Designing an antibody Fv against a Purpureocillium SAS subunit 4 domain protein

A lone histidine supplies the only aromatic ring in a helical site crowded with charged side chains. The site belongs to a Purpureocillium protein annotated as containing a Something about silencing (SAS) complex subunit 4 domain. All structures and binding outcomes here are computed predictions, not measurements.

Target sequence, possibly a single domain: MDYTAEELANIKKRISENMASLAEKQRELDDILAFIARLESASLRQLAESASGSRKKRHLAEPKSVLEQKEEYEQKRVAMEQNIGRMWEKIHDLQEQERMLDGRQ

Starting Fv: VH: EVQLQQSGPELVKPGASVKISCKASGYDFLRYFINWMKQSPEKSLEWIGEIDVRTDTATDNQKFKAKATLTVDKSSSTAYMQLKSLTSEDSAVYYCARGSMPYWGQGTSVTVSS VL: DIVLTQSPASLAVSLGQRATISCRASESVYDDNDDDLQWYQQKPGQPPKVLIYAASERYSGVPARFSGSGSGTDFSLNIHPVEEDDIAMYFCQQYGNGRMTFGGGTKLEIK

The predicted pose of the binder on its target:
Amino acid sequence: MDYTAEELANIKKRISENMASLAEKQRELDDILAFIARLESASLRQLAESASGSRKKRHLAEPKSVLEQKEEYEQKRVAMEQNIGRMWEKIHDLQEQERMLDGRQ
Amino acid sequence: EVQLQQSGPELVKPGASVKISCKASGYDFLRYFINWMKQSPEKSLEWIGEIDVRTDTATDNQKFKAKATLTVDKSSSTAYMQLKSLTSEDSAVYYCARGSMPYWGQGTSVTVSS
Amino acid sequence: DIVLTQSPASLAVSLGQRATISCRASESVYDDNDDDLQWYQQKPGQPPKVLIYAASERYSGVPARFSGSGSGTDFSLNIHPVEEDDIAMYFCQQYGNGRMTFGGGTKLEIK
């Protein structure tokens, strides 16, 4: 047997490892999205309370800590989506190599 | 066959702009980012930026932010890089590459001469 | 940005001997489950050609005489035995934080 079978086994192993890492990153993204949704609900409650009678006292926008957390987590979301995109590229490149090695057999 | 076919060489005067094309074929264009690199006559490589072809969103190296604009045309599977306000320091070979790079274009030579 | 420092800048090796090229990163290039470091060969008038990905994995079709090693911040490309076809420039490149950087390159010659 030539060394192609060993190379193919290694490629399949790396695909499996990267798929597992991708699944973990997807769960992390889900957590980030869930937290953003909770922050949005908090912002809406604050806005509703301002409209019902507290608006003059809170003349400014919602508290900085909620707004700051929203901005921070939106940045985390974007970075995680980019990271997931690059992980898919790695997986697609490995699948391409797998196809090329299979074609040699 | 995966192929990235770049537009031909450019000879231009200082202050001009050029738009380099990179036509992709042989793979699903939406699966990969397109990256752009500059190679100076001393043969050093610099990353200019990447573009996410799905969202038409570019991430630029800050050094090139004012120099280069990255775009895509999904319907023709073509990425573009526009270089503006050219000077002799912009004379180089420019490459596009698919994602994390098993496949590079053939390069586009840009010569800026007075 | 992660700075990659290659050494030596130029290397002359006898046919059949070993060439060793070093690449040092200013910070770790480990990302998820890989060291995201690649090695390229570039011959005159040609685009770079990938040899090694993930620090130590040969890209499909690359001869076994090319090997990569290292982790974290310190990496090496080994060519053994060196053949005449190996006269080229060699670059390391990282992608660990989504922003690419390249080493300065190493010219390999046969003495």

Numbering runs sequentially along each chain, without an antibody scheme. Binder residues are marked VH or VL, and unmarked residues are the target's. Each design modifies the incumbent, the best design so far, and is compared with it.

Are VH Tyr27→Arg and VL Gly98→Trp predicted to be harmful or helpful? Result: neither, apparently, so the incumbent stays. VH Tyr27 only grazes Glu96, while the arginine lies against the like-charged Arg99. The VL tryptophan packs on Asn83 and Arg86, but VL Tyr95 loses Arg86. Gains and losses may cancel.

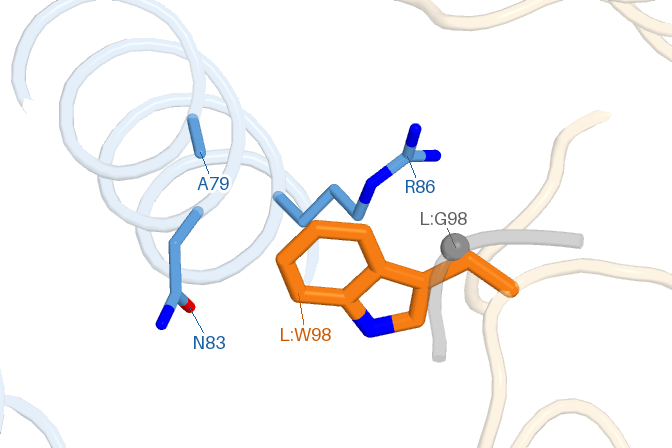
VL Gly98→Trp near Asn83 and Arg86, with the old side chain gray, the new one orange and target residues blue. Only one of the repeated predictions is pictured each time, with dashes for its possible hydrogen bonds; only those that persist from model to model count as bonds in the text.

How does VL Arg58→Gln with VL Tyr95→Asp stack up against the incumbent on predicted binding? Result: far behind, and it is discarded. No reliable pose emerges. VL Arg58 has no steady contact to lose, whereas VL Tyr95 packs on Arg86. An aspartate might seem to suit that arginine, but removing the ring could disturb the VH–VL junction. Either substitution may be responsible.

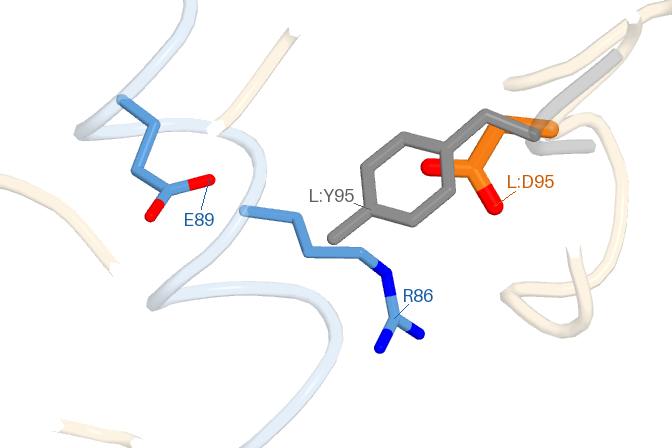
VL Tyr95→Asp, shown with Arg86 and Glu89.

What affinity change is expected from VH Arg98→Tyr and VH Gly99→Asn? Result: a decrease, so neither is kept. VH Arg98 forms salt bridges with Asp93 and Glu96, while the tyrosine holds nothing steadily. The asparagine packs on and hydrogen-bonds to Glu89, which the glycine only brushes, but that seems poor compensation for leaving an acidic patch without its partner.

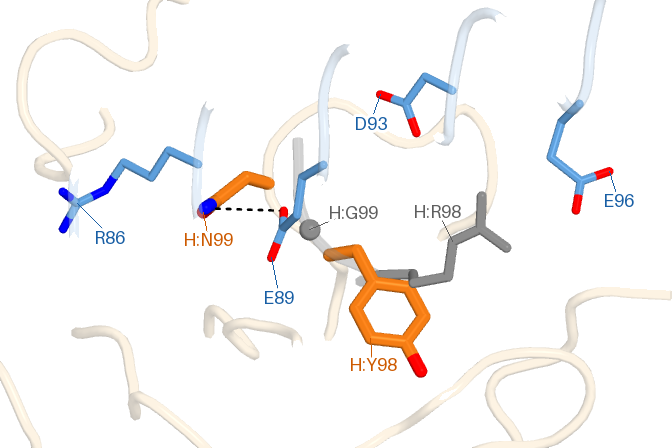
VH Arg98→Tyr and VH Gly99→Asn, with Glu89, Asp93 and Glu96.

Do VL Asp34→Lys and VL Glu57→Thr harm or help predicted binding? Result: they harm it greatly, and the incumbent stands. The model cannot place this Fv with confidence. Both original acids pair with Arg14; VL Asp34 also pairs with Lys90, and VL Glu57 hydrogen-bonds to Asn10. Removing them and facing a basic patch with lysine plausibly turns attraction into repulsion.

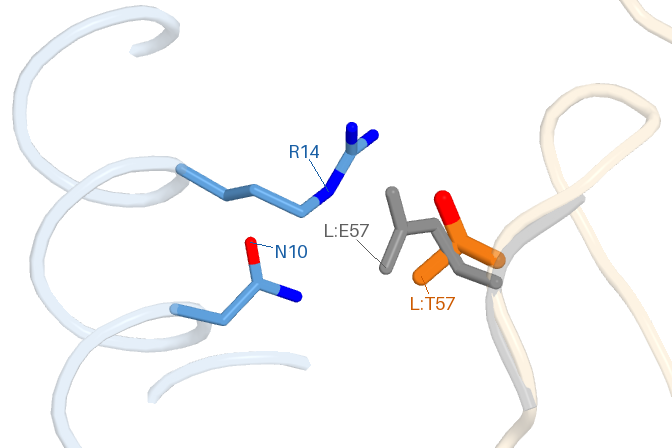
VL Glu57→Thr laid onto the earlier design's pose, with Asn10 and Arg14.

Where does VH Arg31→Lys with VL Asp32→Gly stand on modelled binding? Result: roughly level, and it is not adopted. The lysine keeps the packing on His92 and adds a backbone hydrogen bond. The glycine gives up the Lys25 salt bridge and Met87 packing, but VL Asp31 picks up Lys90, so the loop may compensate.

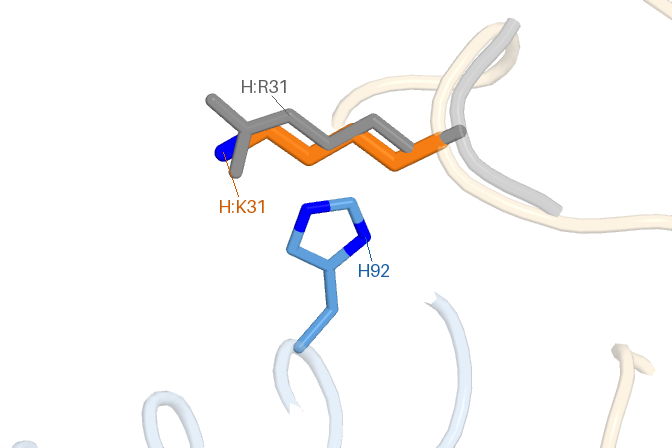
VH Arg31→Lys beside His92.

What should we expect of affinity after VH Pro102→Arg? Result: an increase, making this the new incumbent. The proline skims Asp93, and the arginine only skims Glu96, Gln97 and Met100, while VH Phe33 and VL Tyr95 lose their packing on Arg86. These contacts do not explain the gain. Longer-range attraction to the acidic patch, or a freer loop, is possible.

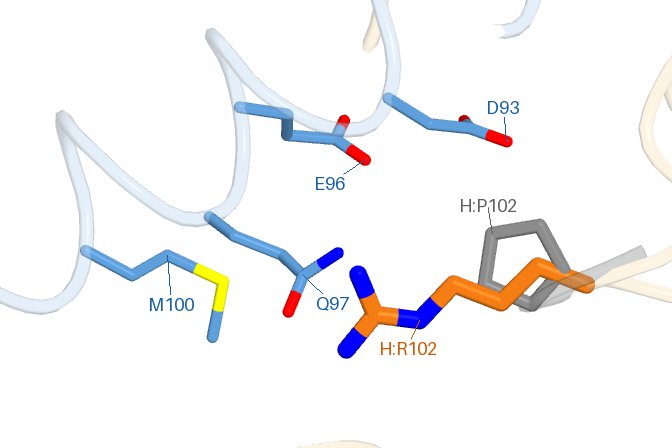
VH Pro102→Arg, with Asp93, Glu96, Gln97 and Met100.

Are VH Tyr32→Phe and VL Asp34→Pro harmful or helpful in the prediction? Result: harmful, apparently, and both are dropped. The phenylalanine still packs on Glu89 and His92 but lacks the hydroxyl for hydrogen bonds to the backbone of His92 and Asp93. The proline forfeits the Arg14 salt bridge, and its loop neighbours release Lys25, Met87 and Ser21. Either loss could matter.

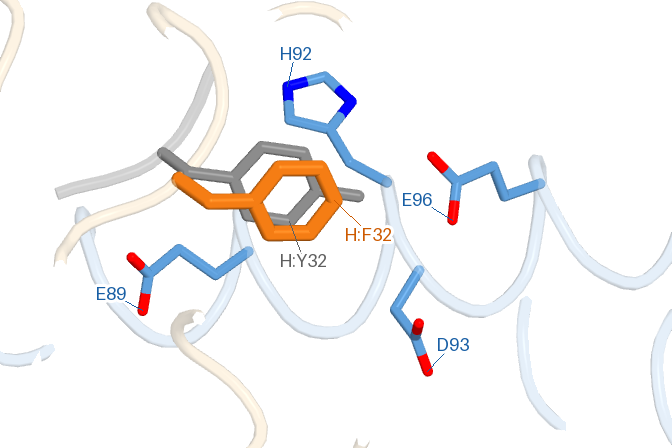
VH Tyr32→Phe, with Glu89, His92 and Asp93.

How does VH Phe33→Leu with VL Tyr53→Ala compare on computed binding? Result: far behind the incumbent, which remains. No dependable pose is found. VH Phe33 packs on Glu89 and binds it through its backbone, and VL Tyr53, a framework residue, covers Leu94 and Gln97. Smaller side chains probably leave gaps against the helix, though we cannot apportion the damage.

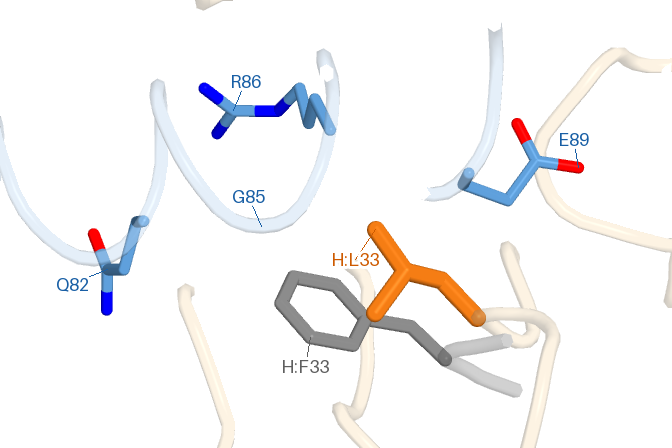
VH Phe33→Leu, with Gly85, Arg86 and Glu89.

What is the expected affinity change for VH Asp52→Asn with VH Ser100→Arg? Result: an increase, and both are carried forward. The asparagine hydrogen-bonds to Gln82, where the aspartate has no steady contact. The arginine trades the serine's hydrogen bond with Asp93 for packing on Glu89 and Lys90, despite sharing the lysine's charge. Either the new bond or the longer reach could account for the gain.

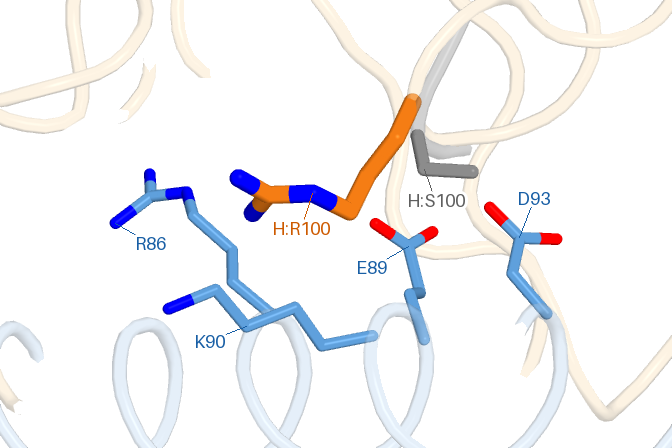
VH Ser100→Arg, with Glu89, Lys90 and Asp93.

Would VL Asn33→Leu and VL Gly98→Asp hurt or help predicted binding? Result: neither, it seems, so the incumbent holds. The leucine packs on Glu17 and Asn18 but surrenders hydrogen bonds to Glu17, Asn18 and Ser21. The aspartate turns a glancing contact with Arg86 into a salt bridge. As with tryptophan there, an extra contact brings the design no net benefit.

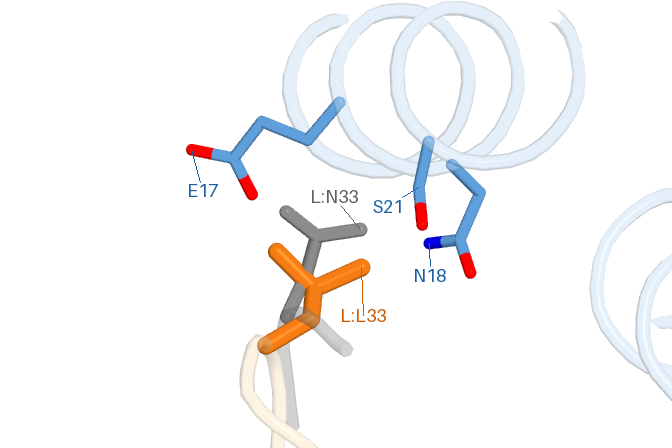
VL Asn33→Leu, with Glu17, Asn18 and Ser21.

How does VH Thr57→Ile with VH Ala58→Ile stack up on predicted binding? Result: ahead, and it becomes the incumbent. VH Thr57 hardly reaches Gln82, whereas the isoleucine packs on it and on Val78, a natural partner for a nonpolar side chain. VH Thr59 shifts its hydrogen bond from Gln82 to Arg86. VH position 58 makes no steady contact either way, but an indirect contribution cannot be excluded.

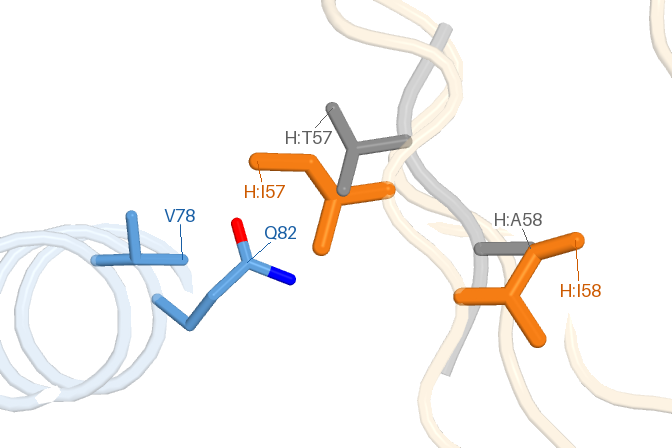
VH Thr57→Ile and VH Ala58→Ile, with Val78 and Gln82.

What affinity change is expected from VL Asn33→Leu alone? Result: none to speak of, and the asparagine stays. The Ser21 hydrogen bond gives way to packing on Glu17 and Asn18, while VL Asp31 gains Lys90 and VL Asp32 leaves Met87. This position seems to accept either kind of contact.

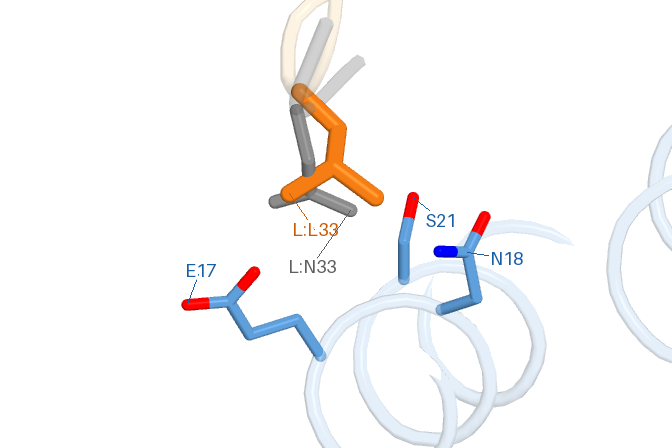
VL Asn33→Leu beside Glu17, Asn18 and Ser21.

Is VH Asp56→Gly predicted to be harmful or helpful? Result: neither, apparently, and it is not kept. Neither residue engages the target steadily, so this charge looks dispensable.

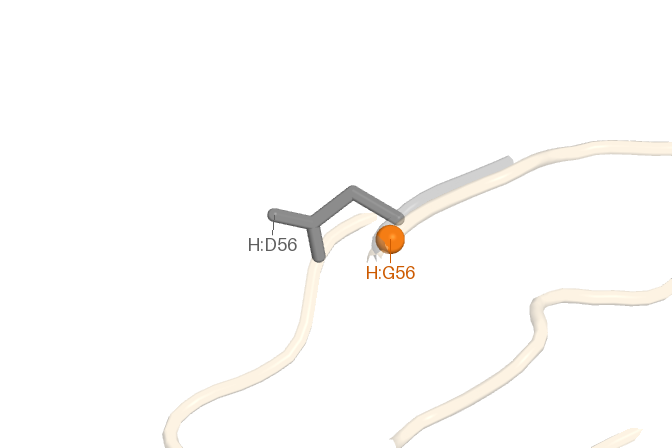
Close-up of VH Asp56→Gly, with no target residue near enough to draw.

Where does VH Val53→Thr with VL Met100→Trp rank on modelled binding? Result: roughly level, leaving the incumbent in place. Neither position has a lasting contact before or after, so the added hydroxyl and ring have no evident target partner.

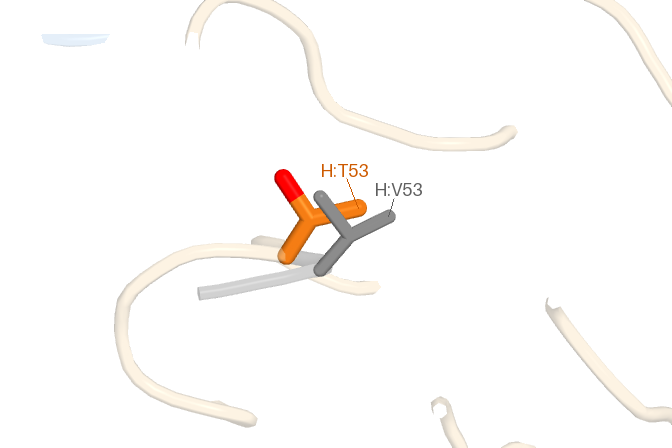
Close-up of VH Val53→Thr, with no target residue in range.

What should VL Gly96→Phe and VL Met100→Trp do to predicted affinity? Result: little, and both are set aside. Like the residues they replace, the rings find no steady hold on the target. Elsewhere VL Arg58 gains a hydrogen bond to Tyr3 and VL Tyr53 loses one to Gln97, perhaps an even trade.

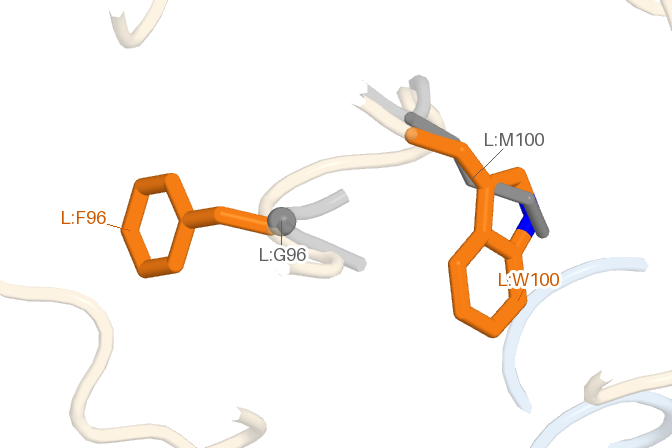
VL Gly96→Phe and VL Met100→Trp, with no target residue close enough to show.

Do VH Asp28→Thr and VL Met100→Trp harm or help computed binding? Result: neither, apparently, so the incumbent is unchanged. Old and new residues alike lack steady target contacts, which probably explains the indifference.

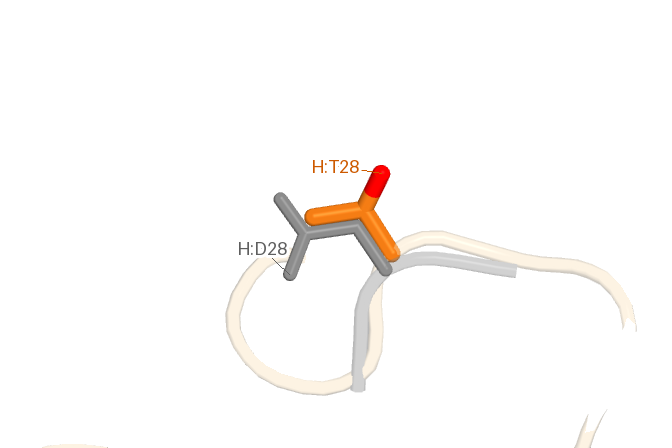
Close-up of VH Asp28→Thr, without any nearby target residue.

How does VH Thr55→Ser with VH Gly99→Pro fare against the incumbent on predicted binding? Result: behind it, and it is discarded. The serine, like the threonine, only brushes Gln82. The proline packs on Glu89 more than the glycine does, so contacts offer no explanation. Both designs replacing VH Gly99 fall back, hinting that the loop needs its flexibility, though neither isolates it.

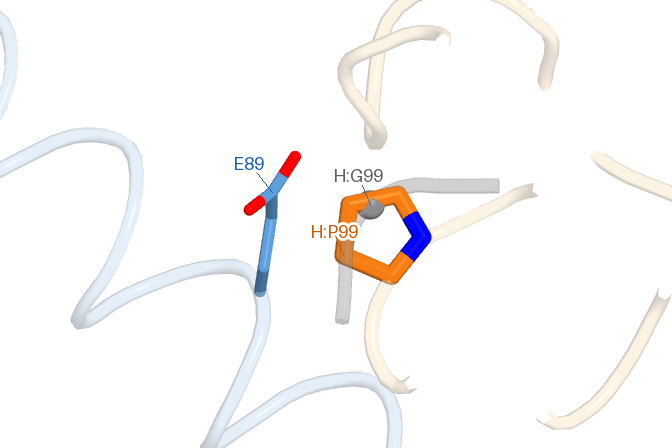
VH Gly99→Pro beside Glu89.

The best design overall carries VH Asp52→Asn, Thr57→Ile, Ala58→Ile, Ser100→Arg and Pro102→Arg, with VL unchanged. Its interface is confidently modelled, and its predicted binding is far better than the starting Fv's.

Final Fv: VH: EVQLQQSGPELVKPGASVKISCKASGYDFLRYFINWMKQSPEKSLEWIGEINVRTDIITDNQKFKAKATLTVDKSSSTAYMQLKSLTSEDSAVYYCARGRMRYWGQGTSVTVSS VL: DIVLTQSPASLAVSLGQRATISCRASESVYDDNDDDLQWYQQKPGQPPKVLIYAASERYSGVPARFSGSGSGTDFSLNIHPVEEDDIAMYFCQQYGNGRMTFGGGTKLEIK

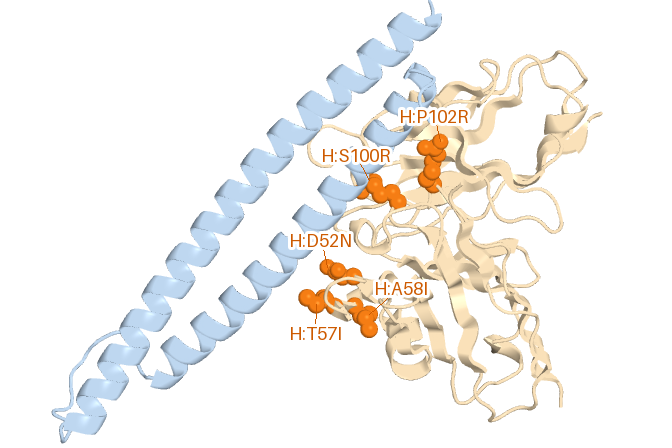
The final complex, with the target pale blue, the binder pale orange and side chains that differ from the start as orange spheres.

What, then, does this target want? The predictions favor charges matched patch by patch: VH Arg98 against Asp93 and Glu96, VH Glu50 against Arg86, and VL Asp34, Asp36 and Glu57 against Arg14 and Lys90. They favor aromatic cover from VH Tyr32, with its hydroxyl, and VH Phe33 around Glu89 and His92, and from VL Tyr53 over Leu94 and Gln97. The improved designs add an amide at VH 52 for Gln82, a nonpolar side chain at VH 57 for Val78, and arginines at VH 100 and 102, of which only the last is tested alone.

Paired substitutions leave individual blame uncertain, but the predictions argue against removing the charges facing Arg14 or Asp93 and Glu96, stripping those rings or that of VL Tyr95, and replacing VH Gly99. They offer little reward for adding bulk that never reaches the target.